Client: The target is a MoaD/ThiS family protein from Actinomycetes: MPHLIVPGSWHNVTSGKVRSELPAANLRELLDTFVRSHPEAGYRLYSPAGELLPYHLFLVDGEQVPRTTPADDVELAPGSRVEIIAPLAGG

The starting design is a 71-residue minibinder: PSAMVRRLIKVVKEAIKNGETDKKEILRKLFKEVPEDLKEVVESQFEAFAAYGKKGLKLFLEELEEIADNQ

The two are predicted to dock like this:
């Protein structure tokens, strides 16, 4: 199963769980599955209309996903590592 | 970045305290605290939370505070 690593600043919406193994074939499915388990994370990922918000950076196996690539088109392999990078976490 | 985030927190707290509902005014104040290369990111993040109505400002504050606590 793919692994999802969330930002450390998300501890309140993940109940402290930084890493999850979730069944998913693509990035959109991974995020949808995660939000089903952690509904409060939905406000950070999706607009009220259900569109993926543009301000996070996603890494798949260490490579940045271009902001213009639809999440449905970002294929995941078994064991893929997906990282969500929160903005403003510098310093 | 930590100092900038704390300044953003002050702007958002003041907006909540004053009952400010004008999203453009809040964003204008946020932009005063943000270097040019980060304005697009801050605008995108603010607009994302603001789309959730009045509670969106509190959600934005919560994320900023969590960022500051992790720095």
């Amino acid at each position: 199963m793919p692994h999802l690593i969330v930002p450390g600043s998300w501890h309140n919406v993940t109940s402290g769980k930084v890493r999850s193994e979730l069944p998913a074939a693509n990035l959109r499915e991974l995020l949808d599955t995660f939000v089903r388990s952690h509904p409060e994370a939905g406000y950070r990922l999706y607009s009220p209309a259900g569109e993926l918000l543009p301000y996070h950076l996603f890494l798949v196996d260490g490579e940045q996903v271009p902001r213009t690539t639809p999440a449905d088109d970002v294929e995941l392999a078994p064991g893929s590592r997906v990282e969500i990078i929160a903005p403003l976490a510098g310093g | 970045p930590s100092a900038m985030v704390r300044r953003l927190i002050k702007v958002v707290k003041e907006a909540i305290k004053n009952g400010e509902t004008d999203k453009k005014e809040i964003l204008r104040k946020l932009f005063k605290e943000v270097p040019e290369d980060l304005k697009e990111v801050v605008e995108s993040q603010f607009e994302a939370f603001a789309a959730y109505g009045k509670k969106g400002l509190k959600l934005f504050l919560e994320e900023l505070e969590e960022i500051a606590d992790n720095q």

What does the site look like?

Consultant: The target offers aromatic rings at Tyr43 and Tyr55, positive charges at Arg44 and Arg67, a largely polar stretch from Gly8 to Asn12, and a nonpolar patch at Pro87, Leu88 and Ala89. All structures and outcomes here are computed, not measured. The starting sequence, our first working design, has no reliably predicted placement on the target.

Client: In the first round, binder valine 41 goes to methionine and isoleucine 67 to alanine. Would you call that stronger or weaker?

Consultant: Weaker, by prediction. The changes lengthen a side chain in helix 3 and shorten one in helix 4. Neither version docks convincingly, so contacts cannot explain the result, and neither change can be singled out. Both are dropped.

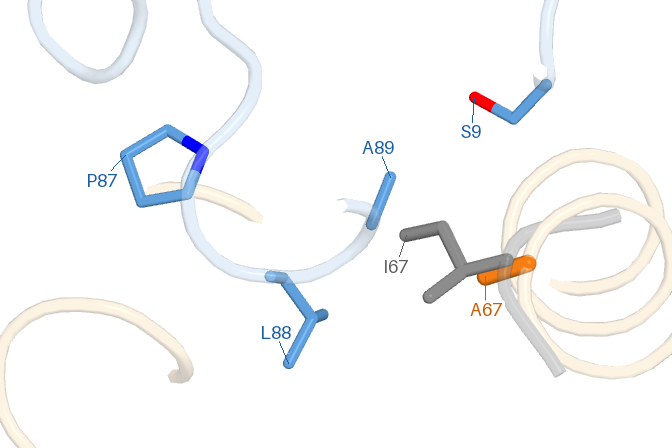
Isoleucine 67 to alanine near target Ser9, Pro87, Leu88 and Ala89, with the old side chain gray, the new one orange and target residues blue. Only one of the repeated predictions is pictured each time, with dashes for its possible hydrogen bonds; some don't hold up in repeat predictions, and the text doesn't count them.

Client: Does valine 41 to isoleucine, with tyrosine 52 to tryptophan, make a better binder?

Consultant: No, it is predicted to be about the same. A placement does emerge, with binder Ile41 against target Pro87 and binder Trp52 against target Tyr43, Ser47 and Pro48. These plausible contacts bring no clear advantage, so the working design stands.

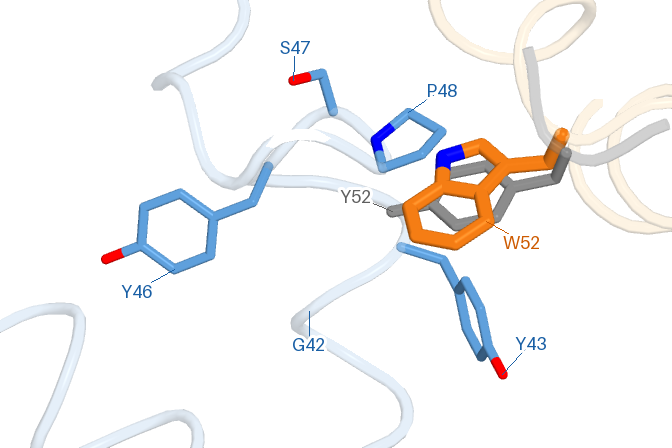
Tyrosine 52 to tryptophan, with target Tyr43, Ser47 and Pro48.

Client: How would you characterise glutamate 66 to aspartate?

Consultant: Greatly improved binding, as modelled. Where there was no dependable placement, Asp66 in helix 4 now forms a salt bridge with target Arg44 and rests against target Asn12, hydrogen-bonding to it. Aspartate keeps the negative charge but is one methylene shorter, which may hold the carboxylate between these partners with less flexibility to lose. This becomes the working design.

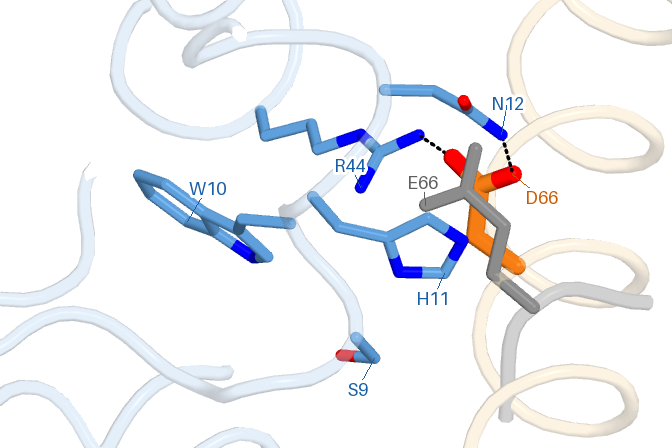
Glutamate 66 to aspartate, with target His11, Asn12 and Arg44.

Client: What do you predict for target engagement after glutamate 62 to glycine?

Consultant: Probably no change. Binder Glu62 only grazes target Arg44, as does glycine, so this acid seems to add little. Binder Ile67 also loses its contact with target Ala89, at no evident cost. The change is not kept.

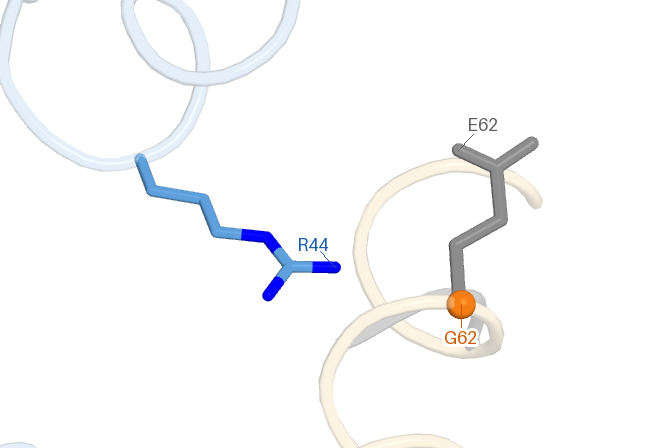
Glutamate 62 to glycine, with target Arg44.

Client: Where does aspartate 66 to leucine belong: stronger binder, weaker binder or no change?

Consultant: A far weaker binder in the prediction. Leucine is branched like aspartate, but its side chain can neither pair with target Arg44 nor hydrogen-bond to Asn12, and the binder no longer docks reliably. That suggests shape alone is not enough here. Asp66 stays.

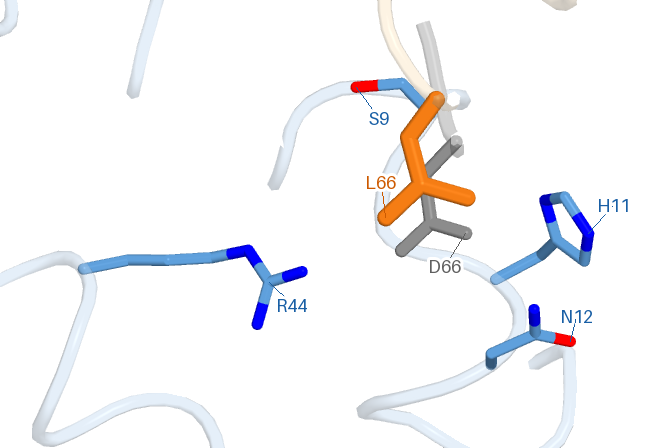
Aspartate 66 to leucine, with target Asn12 and Arg44.

Client: Up, down or flat: binding after lysine 55 to glutamine?

Consultant: Flat, as computed. Both side chains only brush target Tyr43 at this stage, so the positive charge appears dispensable. The working design keeps Lys55.

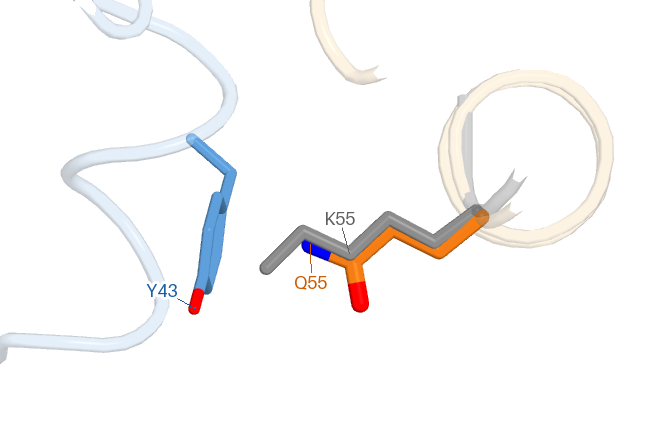
Lysine 55 to glutamine, with target Tyr43.

Client: If proline 1 goes to serine, is the result stronger or weaker?

Consultant: Stronger, by prediction. Binder Pro1 lies against target Gly91, the end of that chain, whereas serine hardly reaches it. The contacts do not explain the gain, but Ser1 is carried forward.

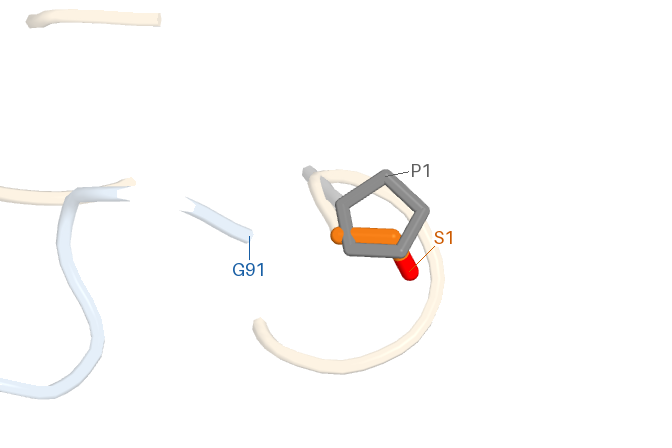
Proline 1 to serine, with target Gly91.

Client: Do leucine 8 to alanine and glutamate 40 to phenylalanine make a better binder?

Consultant: No, a worse one is predicted. Binder Leu8 skims target Leu88 and binder Glu40 skims target Arg67, while neither replacement holds a steady contact. Around target Tyr55, binder Ser44 gains contact, but Ala48 loses its packing and Glu63 its hydrogen bond. The cost may therefore be indirect, and it cannot be assigned to either change. Neither is kept.

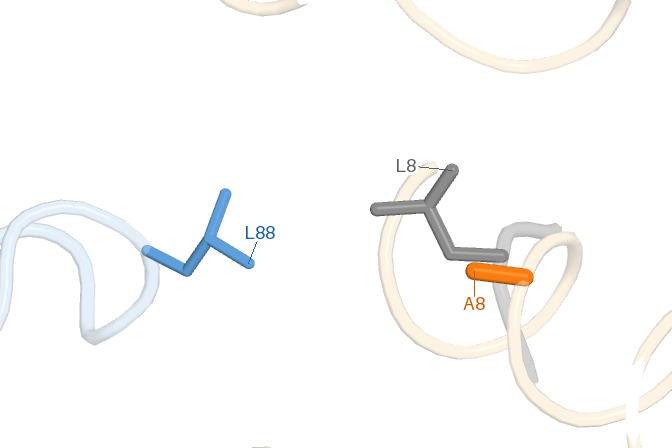
Leucine 8 to alanine, with target Leu88.

Client: Characterise the outcome of leucine 8 to methionine with glutamate 63 to glutamine.

Consultant: Severely impaired binding, as modelled. Beforehand, binder Leu8 is marginal to the interface, while Glu63 lies against target Arg44 and hydrogen-bonds to target Tyr55. Afterwards, no trustworthy placement remains. Removing a negative charge beside an arginine is a plausible cause, though the methionine may contribute. Both are discarded.

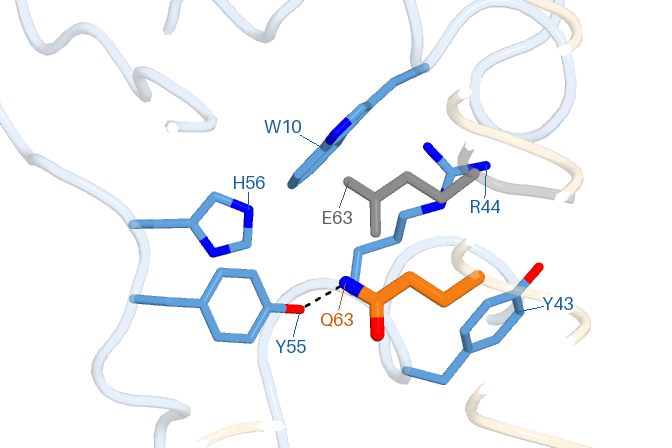
Glutamate 63 to glutamine, with target Arg44 and Tyr55.

Client: What would aspartate 66 to tyrosine do to engagement?

Consultant: Probably weaken it greatly. Binder Asp66 sits against target His11 and Asn12, with its hydrogen bond to Asn12 and salt bridge to Arg44. With tyrosine, the docking becomes uncertain. A bulky neutral ring presumably suits this polar spot poorly, so Asp66 remains.

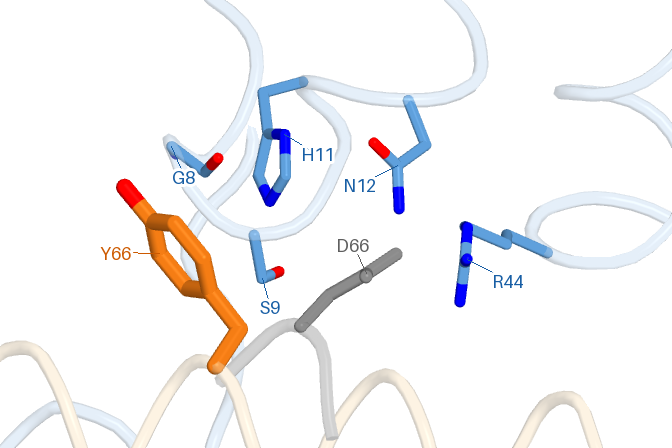
Aspartate 66 to tyrosine, with target His11, Asn12 and Arg44.

Client: Sort glutamate 63 to tryptophan plus aspartate 66 to serine: stronger, weaker or no change?

Consultant: Much weaker, by prediction. Two acids that meet target Arg44 disappear together, and the binder has no dependable placement. Tryptophan may be too large, and serine cannot form a salt bridge, but their separate effects are unknown. The working design keeps both acids.

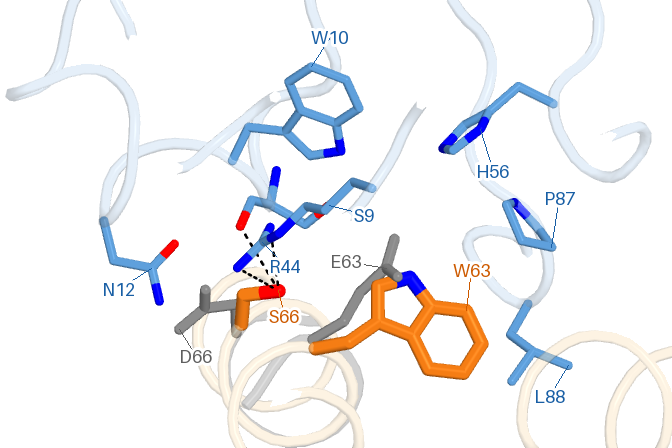
Aspartate 66 to serine and glutamate 63 to tryptophan, with target Trp10, Asn12, Arg44 and His56.

Client: Serine 44 to glutamate with alanine 48 to glycine: up, down or flat?

Consultant: Up, as computed. Binder Ser44 scarcely reaches target Pro54 and Tyr55, whereas Glu44 lies against both and forms a salt bridge with target Arg67. Binder Ala48 contacts target Leu53 and Tyr55, while Gly48 only grazes Leu53. Binder Phe49 also gains contact with target Arg44. The new charge pair may help, and glycine may let helix 3 settle closer, but this round does not separate them. Both join the working design.

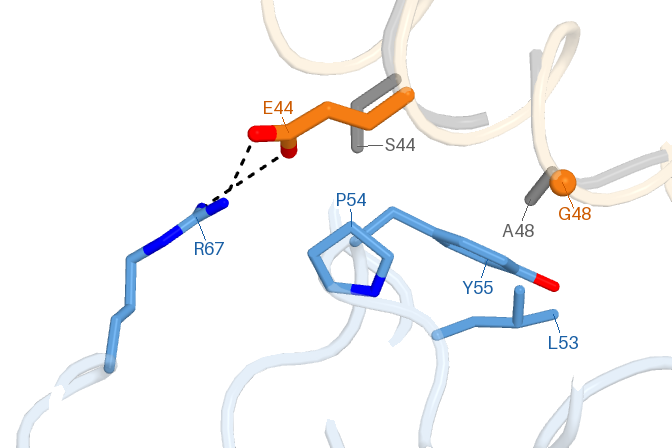
Serine 44 to glutamate and alanine 48 to glycine, with target Leu53, Pro54, Tyr55 and Arg67.

Client: Would glycine 48 to phenylalanine give a stronger or weaker binder?

Consultant: Far weaker, in the prediction. Where glycine just skims target Leu53, the ring touches target Tyr43 through Ser47, plus Leu53 and Tyr55. Yet binder Glu44 loses target Pro54, binder Phe49 loses target Arg44, and binder Tyr52 loses its hydrogen bond to the target's Ser47 backbone. The ring seems to act as a wedge, making contacts at its neighbours' expense. Gly48 stays.

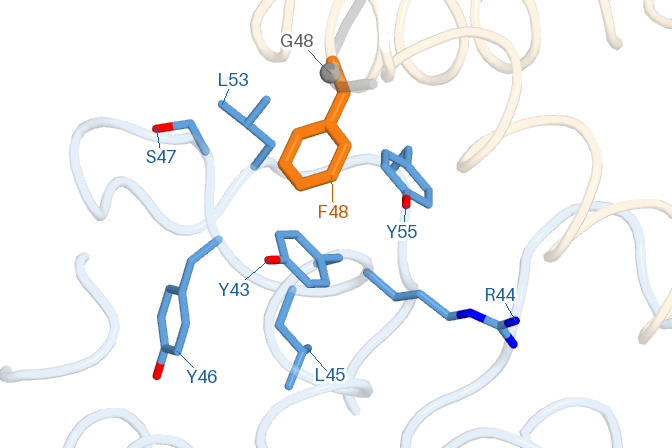
Glycine 48 to phenylalanine, with target Tyr43 through Ser47, Leu53 and Tyr55.

Client: Does asparagine 70 to aspartate make it a better binder?

Consultant: No, predicted binding is much the same. These similarly sized side chains both rest on target Gly8 and Ser9, which offer no positive charge to reward an acid. Asn70 is retained.

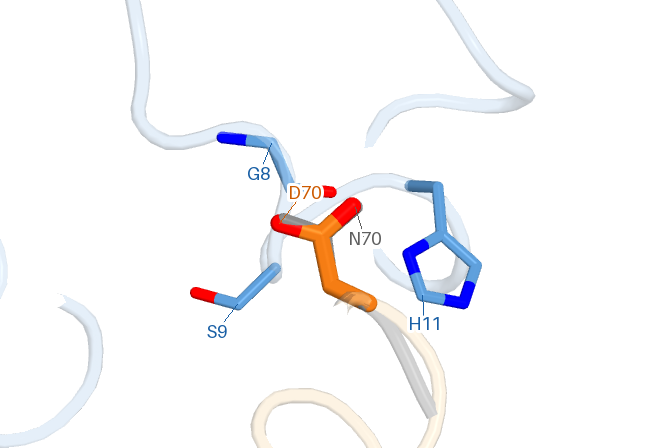
Asparagine 70 to aspartate, with target Gly8, Ser9 and His11.

Client: How would you describe binding after glutamate 44 to aspartate?

Consultant: Essentially unchanged, as modelled. The shorter acid still meets target Pro54 and Tyr55 but loses the salt bridge to Arg67, and binder Asp66 slips off target His11. That bridge therefore seems not to be essential. The working design keeps Glu44.

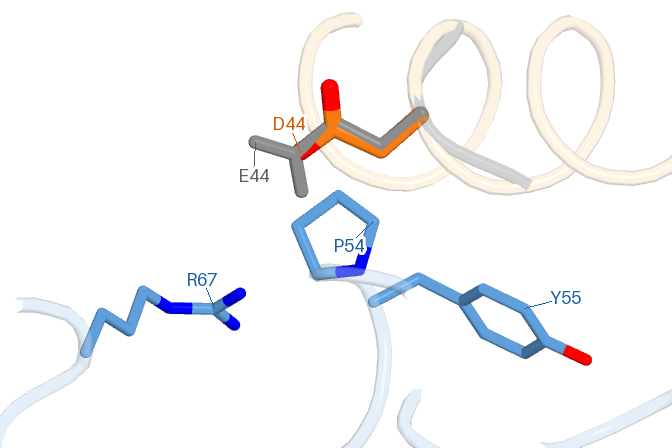
Glutamate 44 to aspartate, with target Pro54, Tyr55 and Arg67.

Client: Predict the consequence of glutamate 44 to isoleucine.

Consultant: Probably weaker engagement. Isoleucine also keeps contact with target Pro54 and Tyr55 and loses the bridge to Arg67. Since aspartate loses that bridge harmlessly, the likelier explanation is that this spot prefers a negative or polar group, or accommodates isoleucine's branching poorly. The change is dropped.

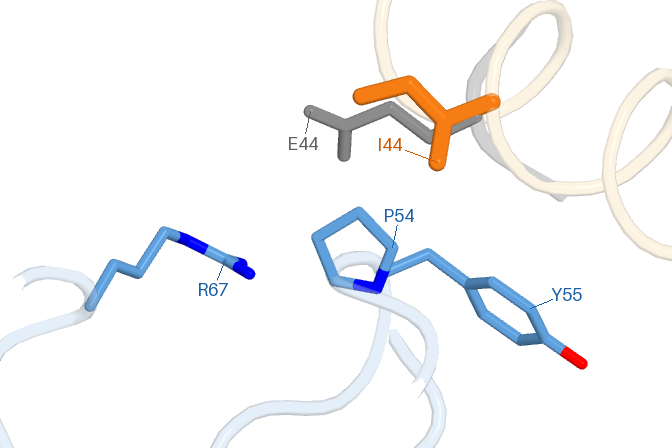
Glutamate 44 to isoleucine, with target Pro54, Tyr55 and Arg67.

Client: Which bin takes valine 41 to isoleucine with aspartate 66 to glutamate: stronger, weaker or no change?

Consultant: Far weaker, by prediction. Binder Val41 touches target Pro87 and Leu88, but Ile41 keeps only Pro87. Binder Glu66 retains the bonds to target Arg44 and Asn12, adds one to the Asn12 backbone, and trades His11 for Ser9. Binder Gln71 gains a hydrogen bond to the target's Leu88 backbone, while binder Ile67 loses target Ala89. These exchanges hardly explain so large a drop. The earlier gain from aspartate alone points to the longer acid, though isoleucine may share the blame. Neither is kept.

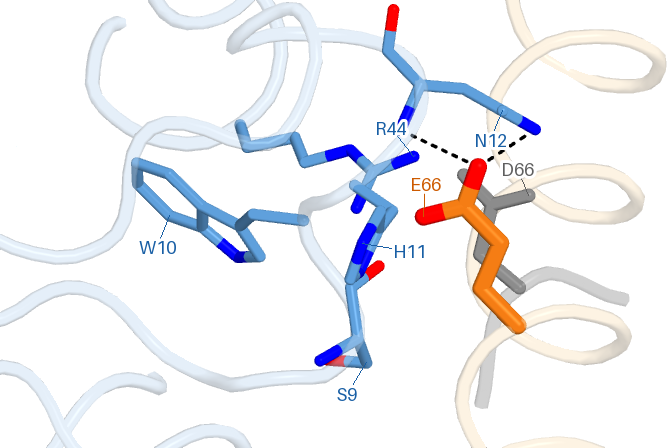
Aspartate 66 to glutamate, with target Ser9, His11, Asn12 and Arg44.

Client: Which design comes out best overall?

Consultant: The one carrying proline 1 to serine, serine 44 to glutamate, alanine 48 to glycine and glutamate 66 to aspartate: SSAMVRRLIKVVKEAIKNGETDKKEILRKLFKEVPEDLKEVVEEQFEGFAAYGKKGLKLFLEELEDIADNQ

It is predicted to bind far better than the start, with a confidently modelled interface.

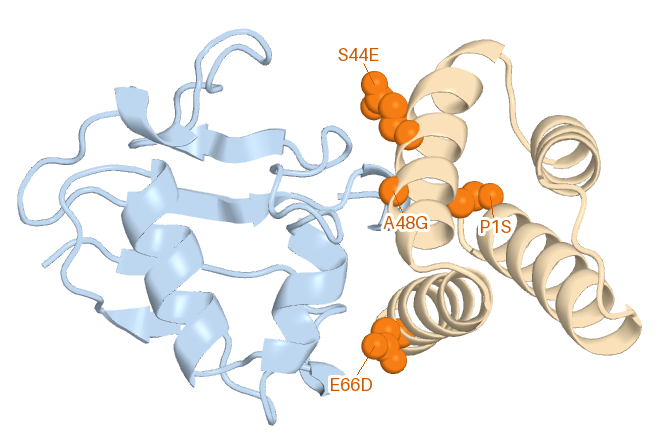
The final complex, with the target pale blue, the binder pale orange and side chains that differ from the start as orange spheres.

Client: So what does this target want from a binder?

Consultant: The predictions favor an interface built on helices 3 and 4. The clearest preference is a short acid at binder position 66, between target Asn12 and Arg44. Binder Glu63, against target Arg44 and Tyr55, also looks valuable, though it is never changed alone. Position 44 does well with either acid near target Arg67, and position 48 with a very small residue.

Around these, nonpolar binder Val41, Val42 and Ile67 cover the target's Leu88 patch. Binder Phe49 meets target Arg44, binder Lys55 and Leu59 meet target Tyr43, and binder Tyr52 hydrogen-bonds to the target backbone at Tyr46 and Ser47, although their individual importance is less certain.

The predictions disfavor leucine, tyrosine or a longer acid at 66, isoleucine at 44, and probably loss of the charge at 63. They also disfavor a large ring at 48, even though it touches more of the target.